Nanobody substitutions against a bacterial globin

The target is a globin from Alphaproteobacteria: MSDEKTITLYEAIGGDATVKALVHRFYQLMDTLPEAAHCRAIHPADLTESEEKFYDYITGYLGGPPVYMQKRGHPMLRRRHFVAEIGPQERDEWLLCFRRAMDETIAHEKLREIIGTPIEKLAHHMQNKE

The starting nanobody (VHH), numbered sequentially along its chain: QWQLVESGGGLVQAGGSLRLSCTASGRISSGDIMGWYRQTAGNEREWVAFIRDEGLIRYADSVKGRFTISRDNAKNTVYLQMNSLKPEDTAVYYCARVPRTRDRGSRKAYWGQGTPVTVSS

Here is the predicted structure of the unmutated complex.
């Protein structure tokens, strides 16, 4: 009998281990795919901080532990910085890396769609400020 | 068809310098990103440096302060000046061009064939 309690997307994809793998692979792709070069170019040379911040954001987005989100200071300041520098090509390259990282780390196609659709909409909204 | 040809690789002792060149067969537009990547056996390619113009130059942390990327659009050439070389810099170095475009399927990158660099201790 199915449990009618909802689970978070975080739980459904495998929790912290999967989020770490997703975020790590996302930035590896950005570093290694020349097809993401315009996106890579607007990021800092050292991606360690970017990876940590995106891990915290994605954890909260998926409904994981809120402590990580609350400890990351001011994501609006970092978000404003990225938005001011992102054009349509950088957005598309960012999404390419994210989709491929999800394909490699999240097996269930429907979960990838549920996770990806709002992020894609957010990326298009933020790009309009360019 | 677009071609990129790297040159300037070779054998050098640690602490030495090399200057890599990458010459394009077609025009490099001002909006294109030109980059250098490197690869050791069994590993994925590692980004080294990007340049679009004077306002957008980026380096990997491992090479910052030692490597300088530049481009000469009149010569269709991108350079990588590599100073204070370390054995860890040993790799095949690839030039890449990423066009500035929005065409469908335009997320392609163009690669050179690579130039090997060996830094002996």
């Amino acid at each position: 009998m199915s449990d009618e309690k909802t689970i978070t997307l975080y739980e459904a994809i495998g929790g912290d281990a999967t989020v770490k793998a997703l975020v790590h692979r996302f930035y590896q792709l950005m570093d290694t795919l020349p097809e993401a070069a315009h996106c890579r170019a607007i990021h800092p040379a050292d991606l360690t901080e970017s990876e940590e911040k995106f891990y915290d954001y994605i954890t909260g987005y998926l409904g994981g532990p809120p402590v990580y989100m609350q400890k990351r200071g001011h994501p609006m300041l970092r978000r404003r910085h990225f938005v001011a520098e992102i054009g349509p090509q950088e957005r598309d390259e960012w999404l390419l890396c994210f989709r491929r990282a999800m394909d490699e780390t999240i097996a269930h196609e429907k979960l990838r769609e549920i996770i990806g659709t709002p992020i894609e909409k957010l990326a298009h909204h933020m790009q309009n400020k360019e | 068809q677009w071609q990129l040809v790297e040159s300037g690789g070779g054998l050098v002792q640690a602490g030495g310098s090399l200057r890599l060149s990458c010459t394009a067969s077609g025009r490099i537009s001002s909006g294109d990103i030109m980059g250098w990547y490197r690869q050791t056996a069994g590993n994925e390619r590692e980004w080294v440096a990007f340049i679009r113009d004077e306002g957008l130059i980026r380096y990997a942390d491992s090479v910052k302060g030692r490597f300088t990327i530049s481009r000469d659009n009149a010569k269709n050439t991108v350079y990588l000046q590599m100073n204070s070389l370390k054995p860890e810099d040993t790799a095949v170095y690839y030039c890449a061009r990423v066009p500035r475009t929005r065409d469908r399927g335009s997320r392609k990158a163009y690669w050179g064939q690579g130039t090997p660099v060996t830094v002996s201790s």

All structures and binding outcomes here are computed predictions, not measurements.

1. What does I33Q in the nanobody's CDR1 do? It ranks worse than the starting design, which remains the parent, meaning the best design so far. I33 rests against target A37 and H38, whereas the glutamine variant cannot be placed on the target with confidence. A polar amide is probably a poor replacement for a branched hydrocarbon against an alanine methyl group and a histidine ring.

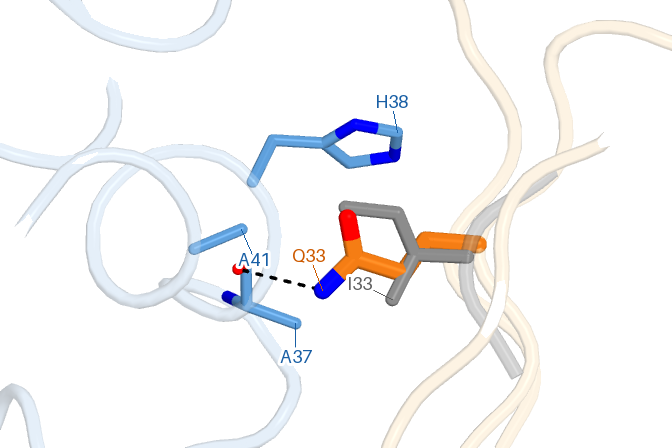
I33Q beside target A37, H38 and A41, with the old side chain in gray, the new one in orange and target residues in blue. Dashes in these pictures mark polar contacts in a single prediction; the text follows the consensus of the predictions, so the two can differ.

2. How does R100N+T101Q in CDR3 fare? The pair is predicted to impair binding and is dropped. In the parent, R100 lies against target H38, hydrogen bonds to H38 and Q89, and forms a salt bridge with E90, while the binder's T101 backbone bonds to Q89. The variant has no reliable pose. Asparagine lacks arginine's reach and charge, a plausible cause, although this design cannot separate the two substitutions.

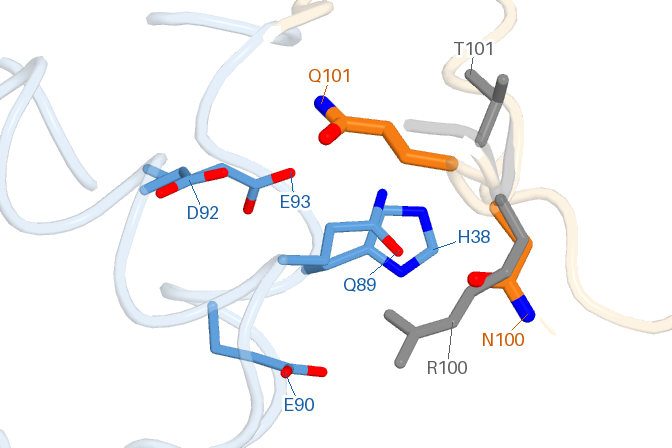
R100N+T101Q with target H38, Q89, E90, D92 and E93.

3. Does Y59W in CDR2 change the ranking? It ranks about the same, so the parent stays. Tyrosine only grazes target A45, and the larger tryptophan does no more. Nearby, binder F50 loses its packing against target A41 without an evident cost. Position 59 seems too peripheral for a bigger ring to bury useful surface.

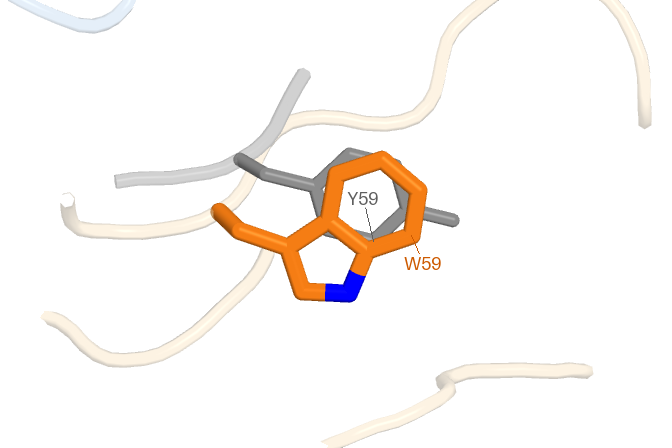
Y59W, with no target residue near enough to be drawn.

4. What comes of G31E in CDR1? Predicted binding is essentially unchanged, and the substitution is not kept. Glycine and glutamate alike make only glancing contact with target H38. The added carboxylate finds no steady partner on the target, which suggests that this position has room for a side chain but gains little from this one.

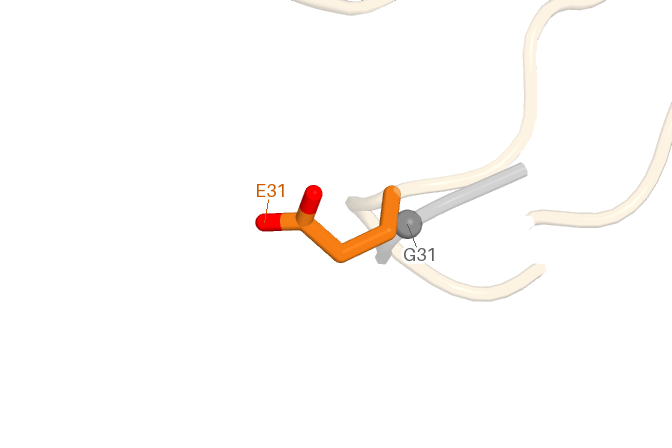
G31E, with no target residue within drawing distance.

5. What happens with R100E in CDR3? The modelled interaction gets weaker, and the parent keeps its arginine. No trustworthy pose emerges to compare with R100's bonds to target H38, Q89 and E90. Glutamate would bring a negative charge toward E90 where a positive one makes a salt bridge, so repulsion is a reasonable inference. Losing the long, hydrogen-bond-donating cation would also account for design 2.

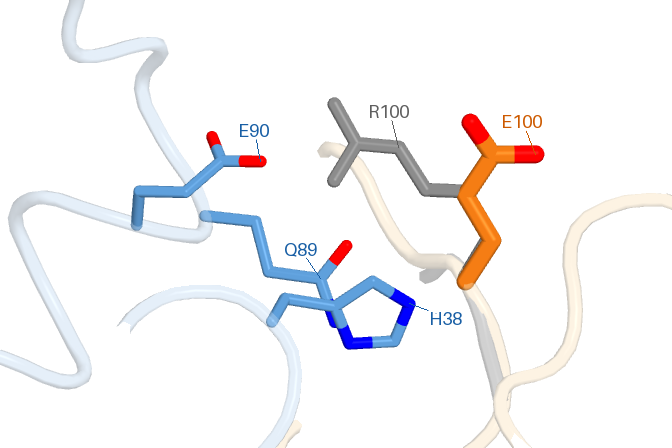
R100E alongside target H38, Q89 and E90.

6. How does R58K in CDR2 compare with the parent? It ranks better and becomes the new parent. Arginine leans on target A41 and hydrogen bonds to its backbone, while lysine bonds to the backbones of both A41 and H43. Elsewhere, binder framework residue W47 gains packing and a backbone-to-backbone hydrogen bond with target D31. Lysine's compact ammonium group may fit better among the carbonyls where the target helix gives way to a loop, letting the framework settle closer.

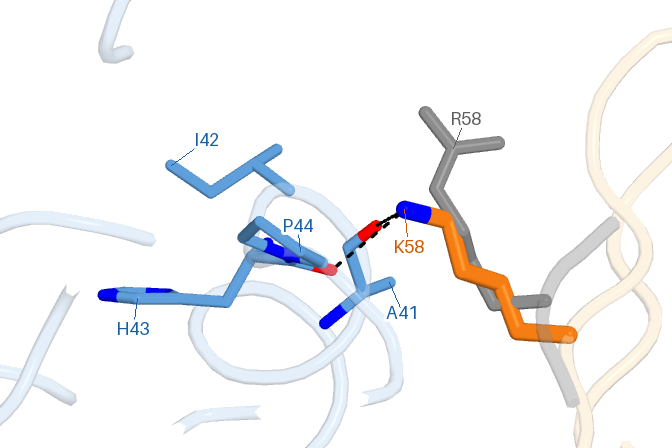
R58K next to target A41, I42, H43 and P44.

7. What does K58H do at the same position? It is predicted to diminish binding, so K58 stays. The parent's lysine reaches the backbone of target A41 and H43, but the histidine variant's placement is uncertain. Histidine is shorter, stiffer and mostly uncharged at neutral pH, so it probably cannot offer those carbonyls an equally well positioned donor.

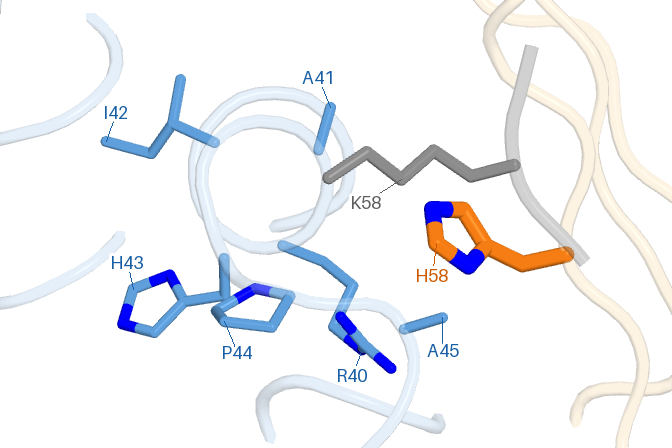
K58H with the target stretch from R40 to A45.

8. What is the effect of E54D+G105S, in CDR2 and CDR3? Together they are predicted to boost binding, and both pass into the parent. Neither position holds a steady contact with the target, before or after. The gains appear at neighboring binder residues: R52 hydrogen bonds to target H38, and R104 packs against target D92 and forms a salt bridge with it. A shorter acid and a residue less flexible than glycine may reshape their loops, but neither substitution can be credited alone.

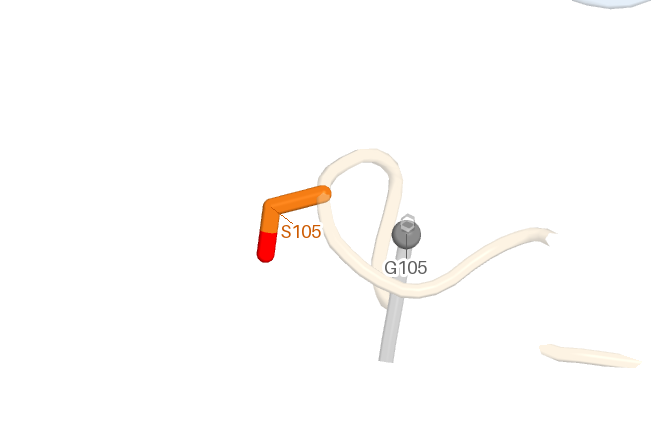
G105S, with the old binder laid onto the new pose and no target residue close enough to draw.

9. Where does I33E+R107S, in CDR1 and CDR3, rank? Far worse than the parent, and it is set aside. In the parent, I33 covers target A37 and H38, and R107 lies against target D92; the variant yields no dependable pose. Burying a carboxylate at position 33 would be costly, in keeping with the result for I33Q, and serine removes a positive charge near an acidic target residue. Either or both could be responsible.

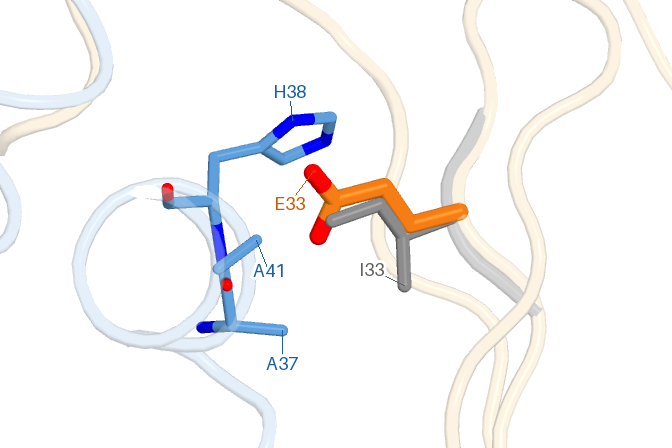
I33E near target A37, H38 and A41, with the variant laid onto the earlier design's pose.

10. How does the complex respond to V98K in CDR3? The modelled interaction gets much weaker, leaving the parent unchanged. V98 sits among target P34, A37 and H38, with its backbone hydrogen bonded to H38. With lysine, the binder has no convincing placement. The likeliest reading is that this space is too tight for a long, charged side chain.

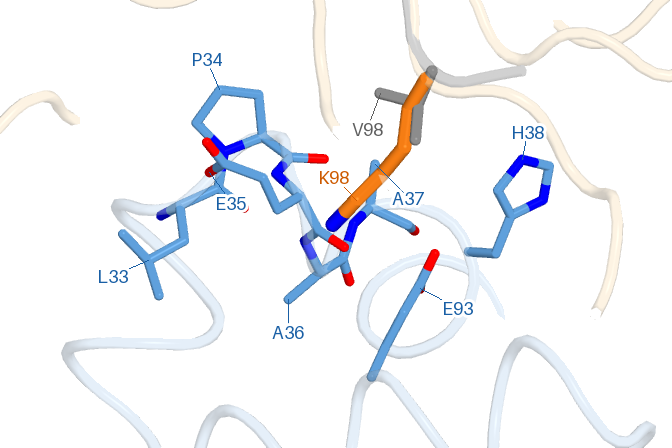
V98K superimposed on the earlier design's pose, with target L33 through H38 and E93.

11. What about K58R+V98L? This design ranks far worse and is not carried forward. Its pose is too uncertain to show what becomes of K58's bonds to target A41 and H43, or of V98's packing on target P34, A37 and H38. K58R undoes the favorable substitution of design 6, and leucine may crowd the space that valine fills. How the loss divides between them is unknown.

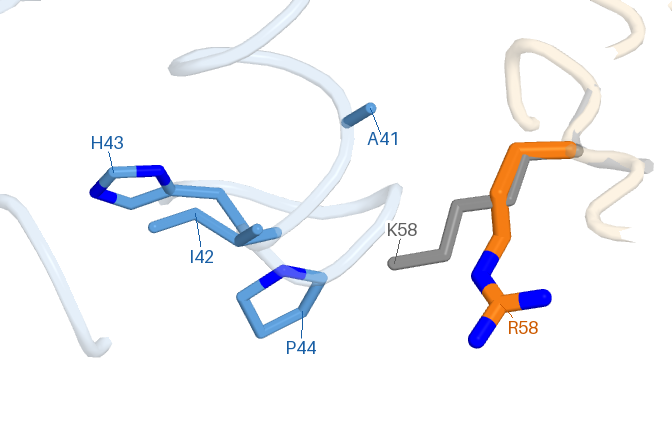
K58R overlaid on the earlier design's pose, beside target A41, I42, H43 and P44.

12. Does V98I make a difference? It is predicted to impair binding, so the parent stands. Isoleucine keeps the backbone hydrogen bond to target H38 and still touches P34 and A37, but it loses valine's packing against H38. The side chain is only one carbon larger, which suggests that even a little extra hydrophobic bulk disturbs the fit here.

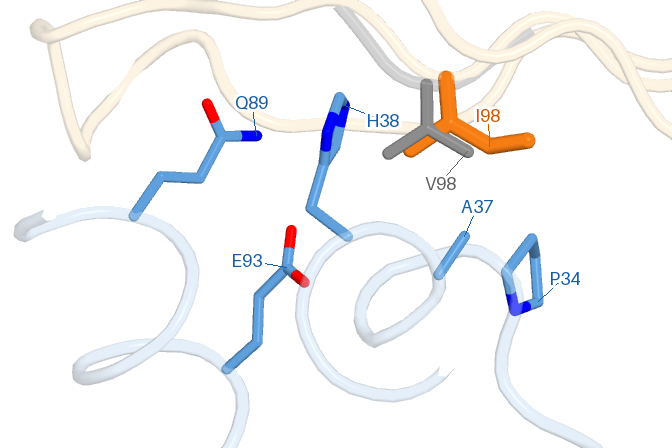
V98I among target P34, A37, H38, Q89 and E93.

13. How does V98N turn out? The modelled interaction gets stronger, and N98 joins the parent. Asparagine preserves the packing against target A37 and H38 and the backbone bond to H38. It adds hydrogen bonds to the backbone of target P34 and E35, and to Q89 and E93. Binder Y37 also gains contact with target L33, and binder A96 with target P34. The site apparently has polar groups that valine cannot satisfy, and a small neutral amide can engage them without crowding.

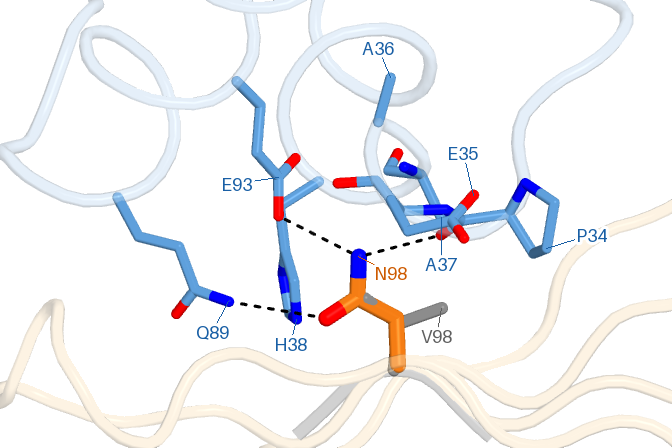
V98N with target P34 through H38, Q89 and E93.

14. What follows from I33L+N98F? The pair is predicted to diminish binding sharply and is discarded. The variant cannot be positioned reliably, so the explanation rests on the parent's contacts. Phenylalanine is bulky and cannot reproduce N98's side-chain hydrogen bonds, while leucine changes the shape presented to target A37 and H38. The ring is a natural suspect given the other large residues tried at position 98, but I33L may contribute too.

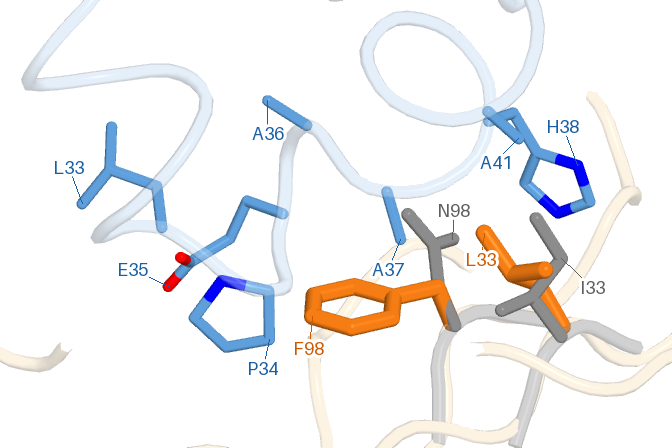
I33L+N98F laid onto the earlier design's pose, with target L33 through H38 and A41.

15. How does R52K in CDR2 perform? It ranks far worse, and R52 is retained. The parent's arginine hydrogen bonds to target H38, and the lysine variant finds no credible binding arrangement. Because the charge is unchanged, arginine's reach or its flat guanidinium group is probably what matters. The same exchange is favorable at position 58, so a conservative substitution has to be judged by its surroundings.

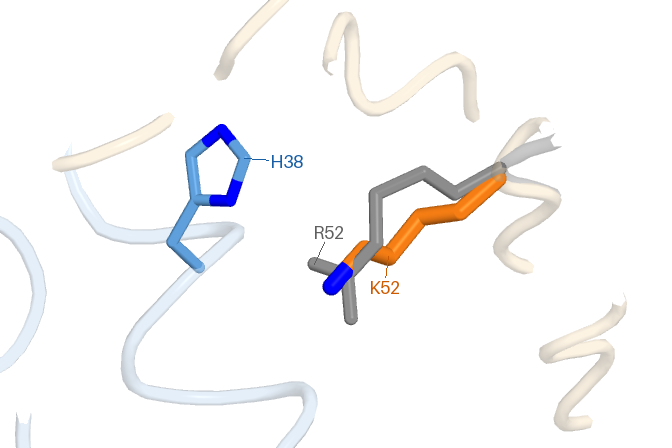
R52K beside target H38, with the variant placed on the earlier design's pose.

16. And R52K+L56F, both in CDR2? Here the modelled interaction is much weaker than the parent's, and neither substitution is kept. In the parent, R52 bonds to target H38 and L56 rests on target A41; the variant's pose is unresolved. R52K alone already causes a large drop, so this shows only that phenylalanine at position 56 does not rescue it.

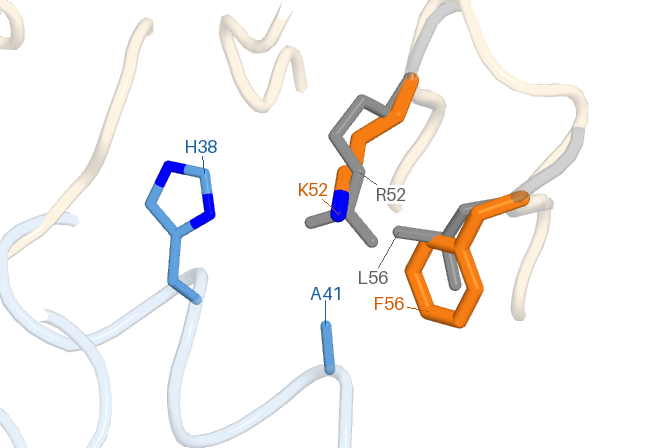
R52K+L56F superimposed on the earlier design's pose, with target H38 and A41.

17. What does S106R+A109G in CDR3 bring? It is predicted to impair binding greatly, and the parent stays. Position 106 has no lasting target contact as either residue. A109 nestles against target P34 and E35, a contact that glycine gives up. The binder also loses the hydrogen bonds from R52 to target H38 and from R100 to target Q89, along with R107's packing on target D92. Removing the methyl group may loosen CDR3, though the added arginine could also disturb this already basic loop.

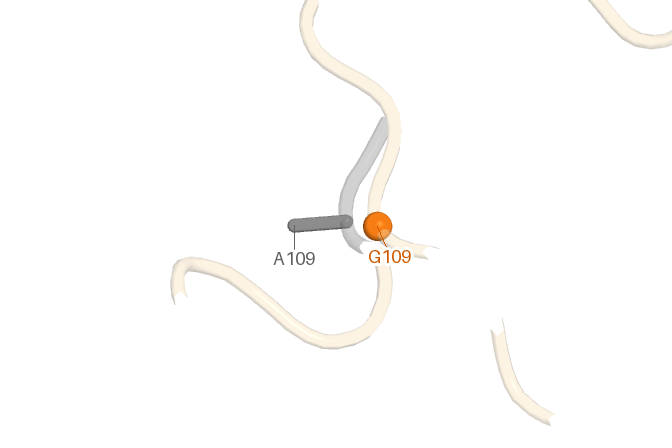
A109G, with the old binder laid onto the new pose and no target residue in drawing range.

The best design overall is design 13, which carries E54D+R58K+V98N+G105S. It ranks far better than the start, and its interface is predicted with moderate confidence.

Its sequence is: QWQLVESGGGLVQAGGSLRLSCTASGRISSGDIMGWYRQTAGNEREWVAFIRDDGLIKYADSVKGRFTISRDNAKNTVYLQMNSLKPEDTAVYYCARNPRTRDRSSRKAYWGQGTPVTVSS

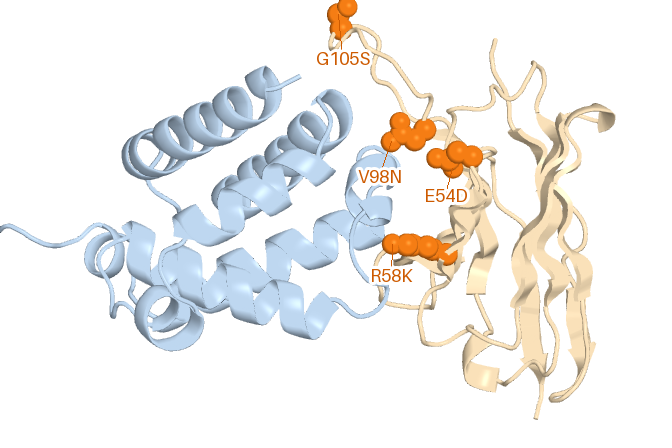
The whole final complex, with the target in pale blue, the binder in pale orange and the side chains that differ from the start as orange spheres.

What, then, does this target want from a binder? The predictions favor one that covers target D31 through A45 while reaching the largely acidic helix segment from Q89 to E93. Binder position 98 links the two, and a small neutral amide serves best among the residues tried. Around target H38, they favor hydrophobic isoleucine at binder position 33 and arginines at 52 and 100, the latter also pairing with target E90. Lysine is preferred at 58, where it bonds to the target backbone. D54 and S105 are favored as a pair, apparently through their neighbors.

In the final model, binder R104 and R107 form salt bridges with target D92, and binder Y37, A96, A109 and W111 surround target P34. Binder W47 and F50 lie against target R40, and binder E44 pairs with target R25. None of these is varied alone, so their individual weight is uncertain.

The predictions argue against glutamine at binder position 33, lysine at 52, histidine at 58, larger side chains at 98 and an acid at 100. Glutamate at 33, serine at 107 and glycine at 109 are suspect too, though each appears only alongside another substitution. The larger residues tried at peripheral positions 31 and 59 bring no predicted benefit, so this target appears to reward close fit and well placed hydrogen bond donors more than added bulk.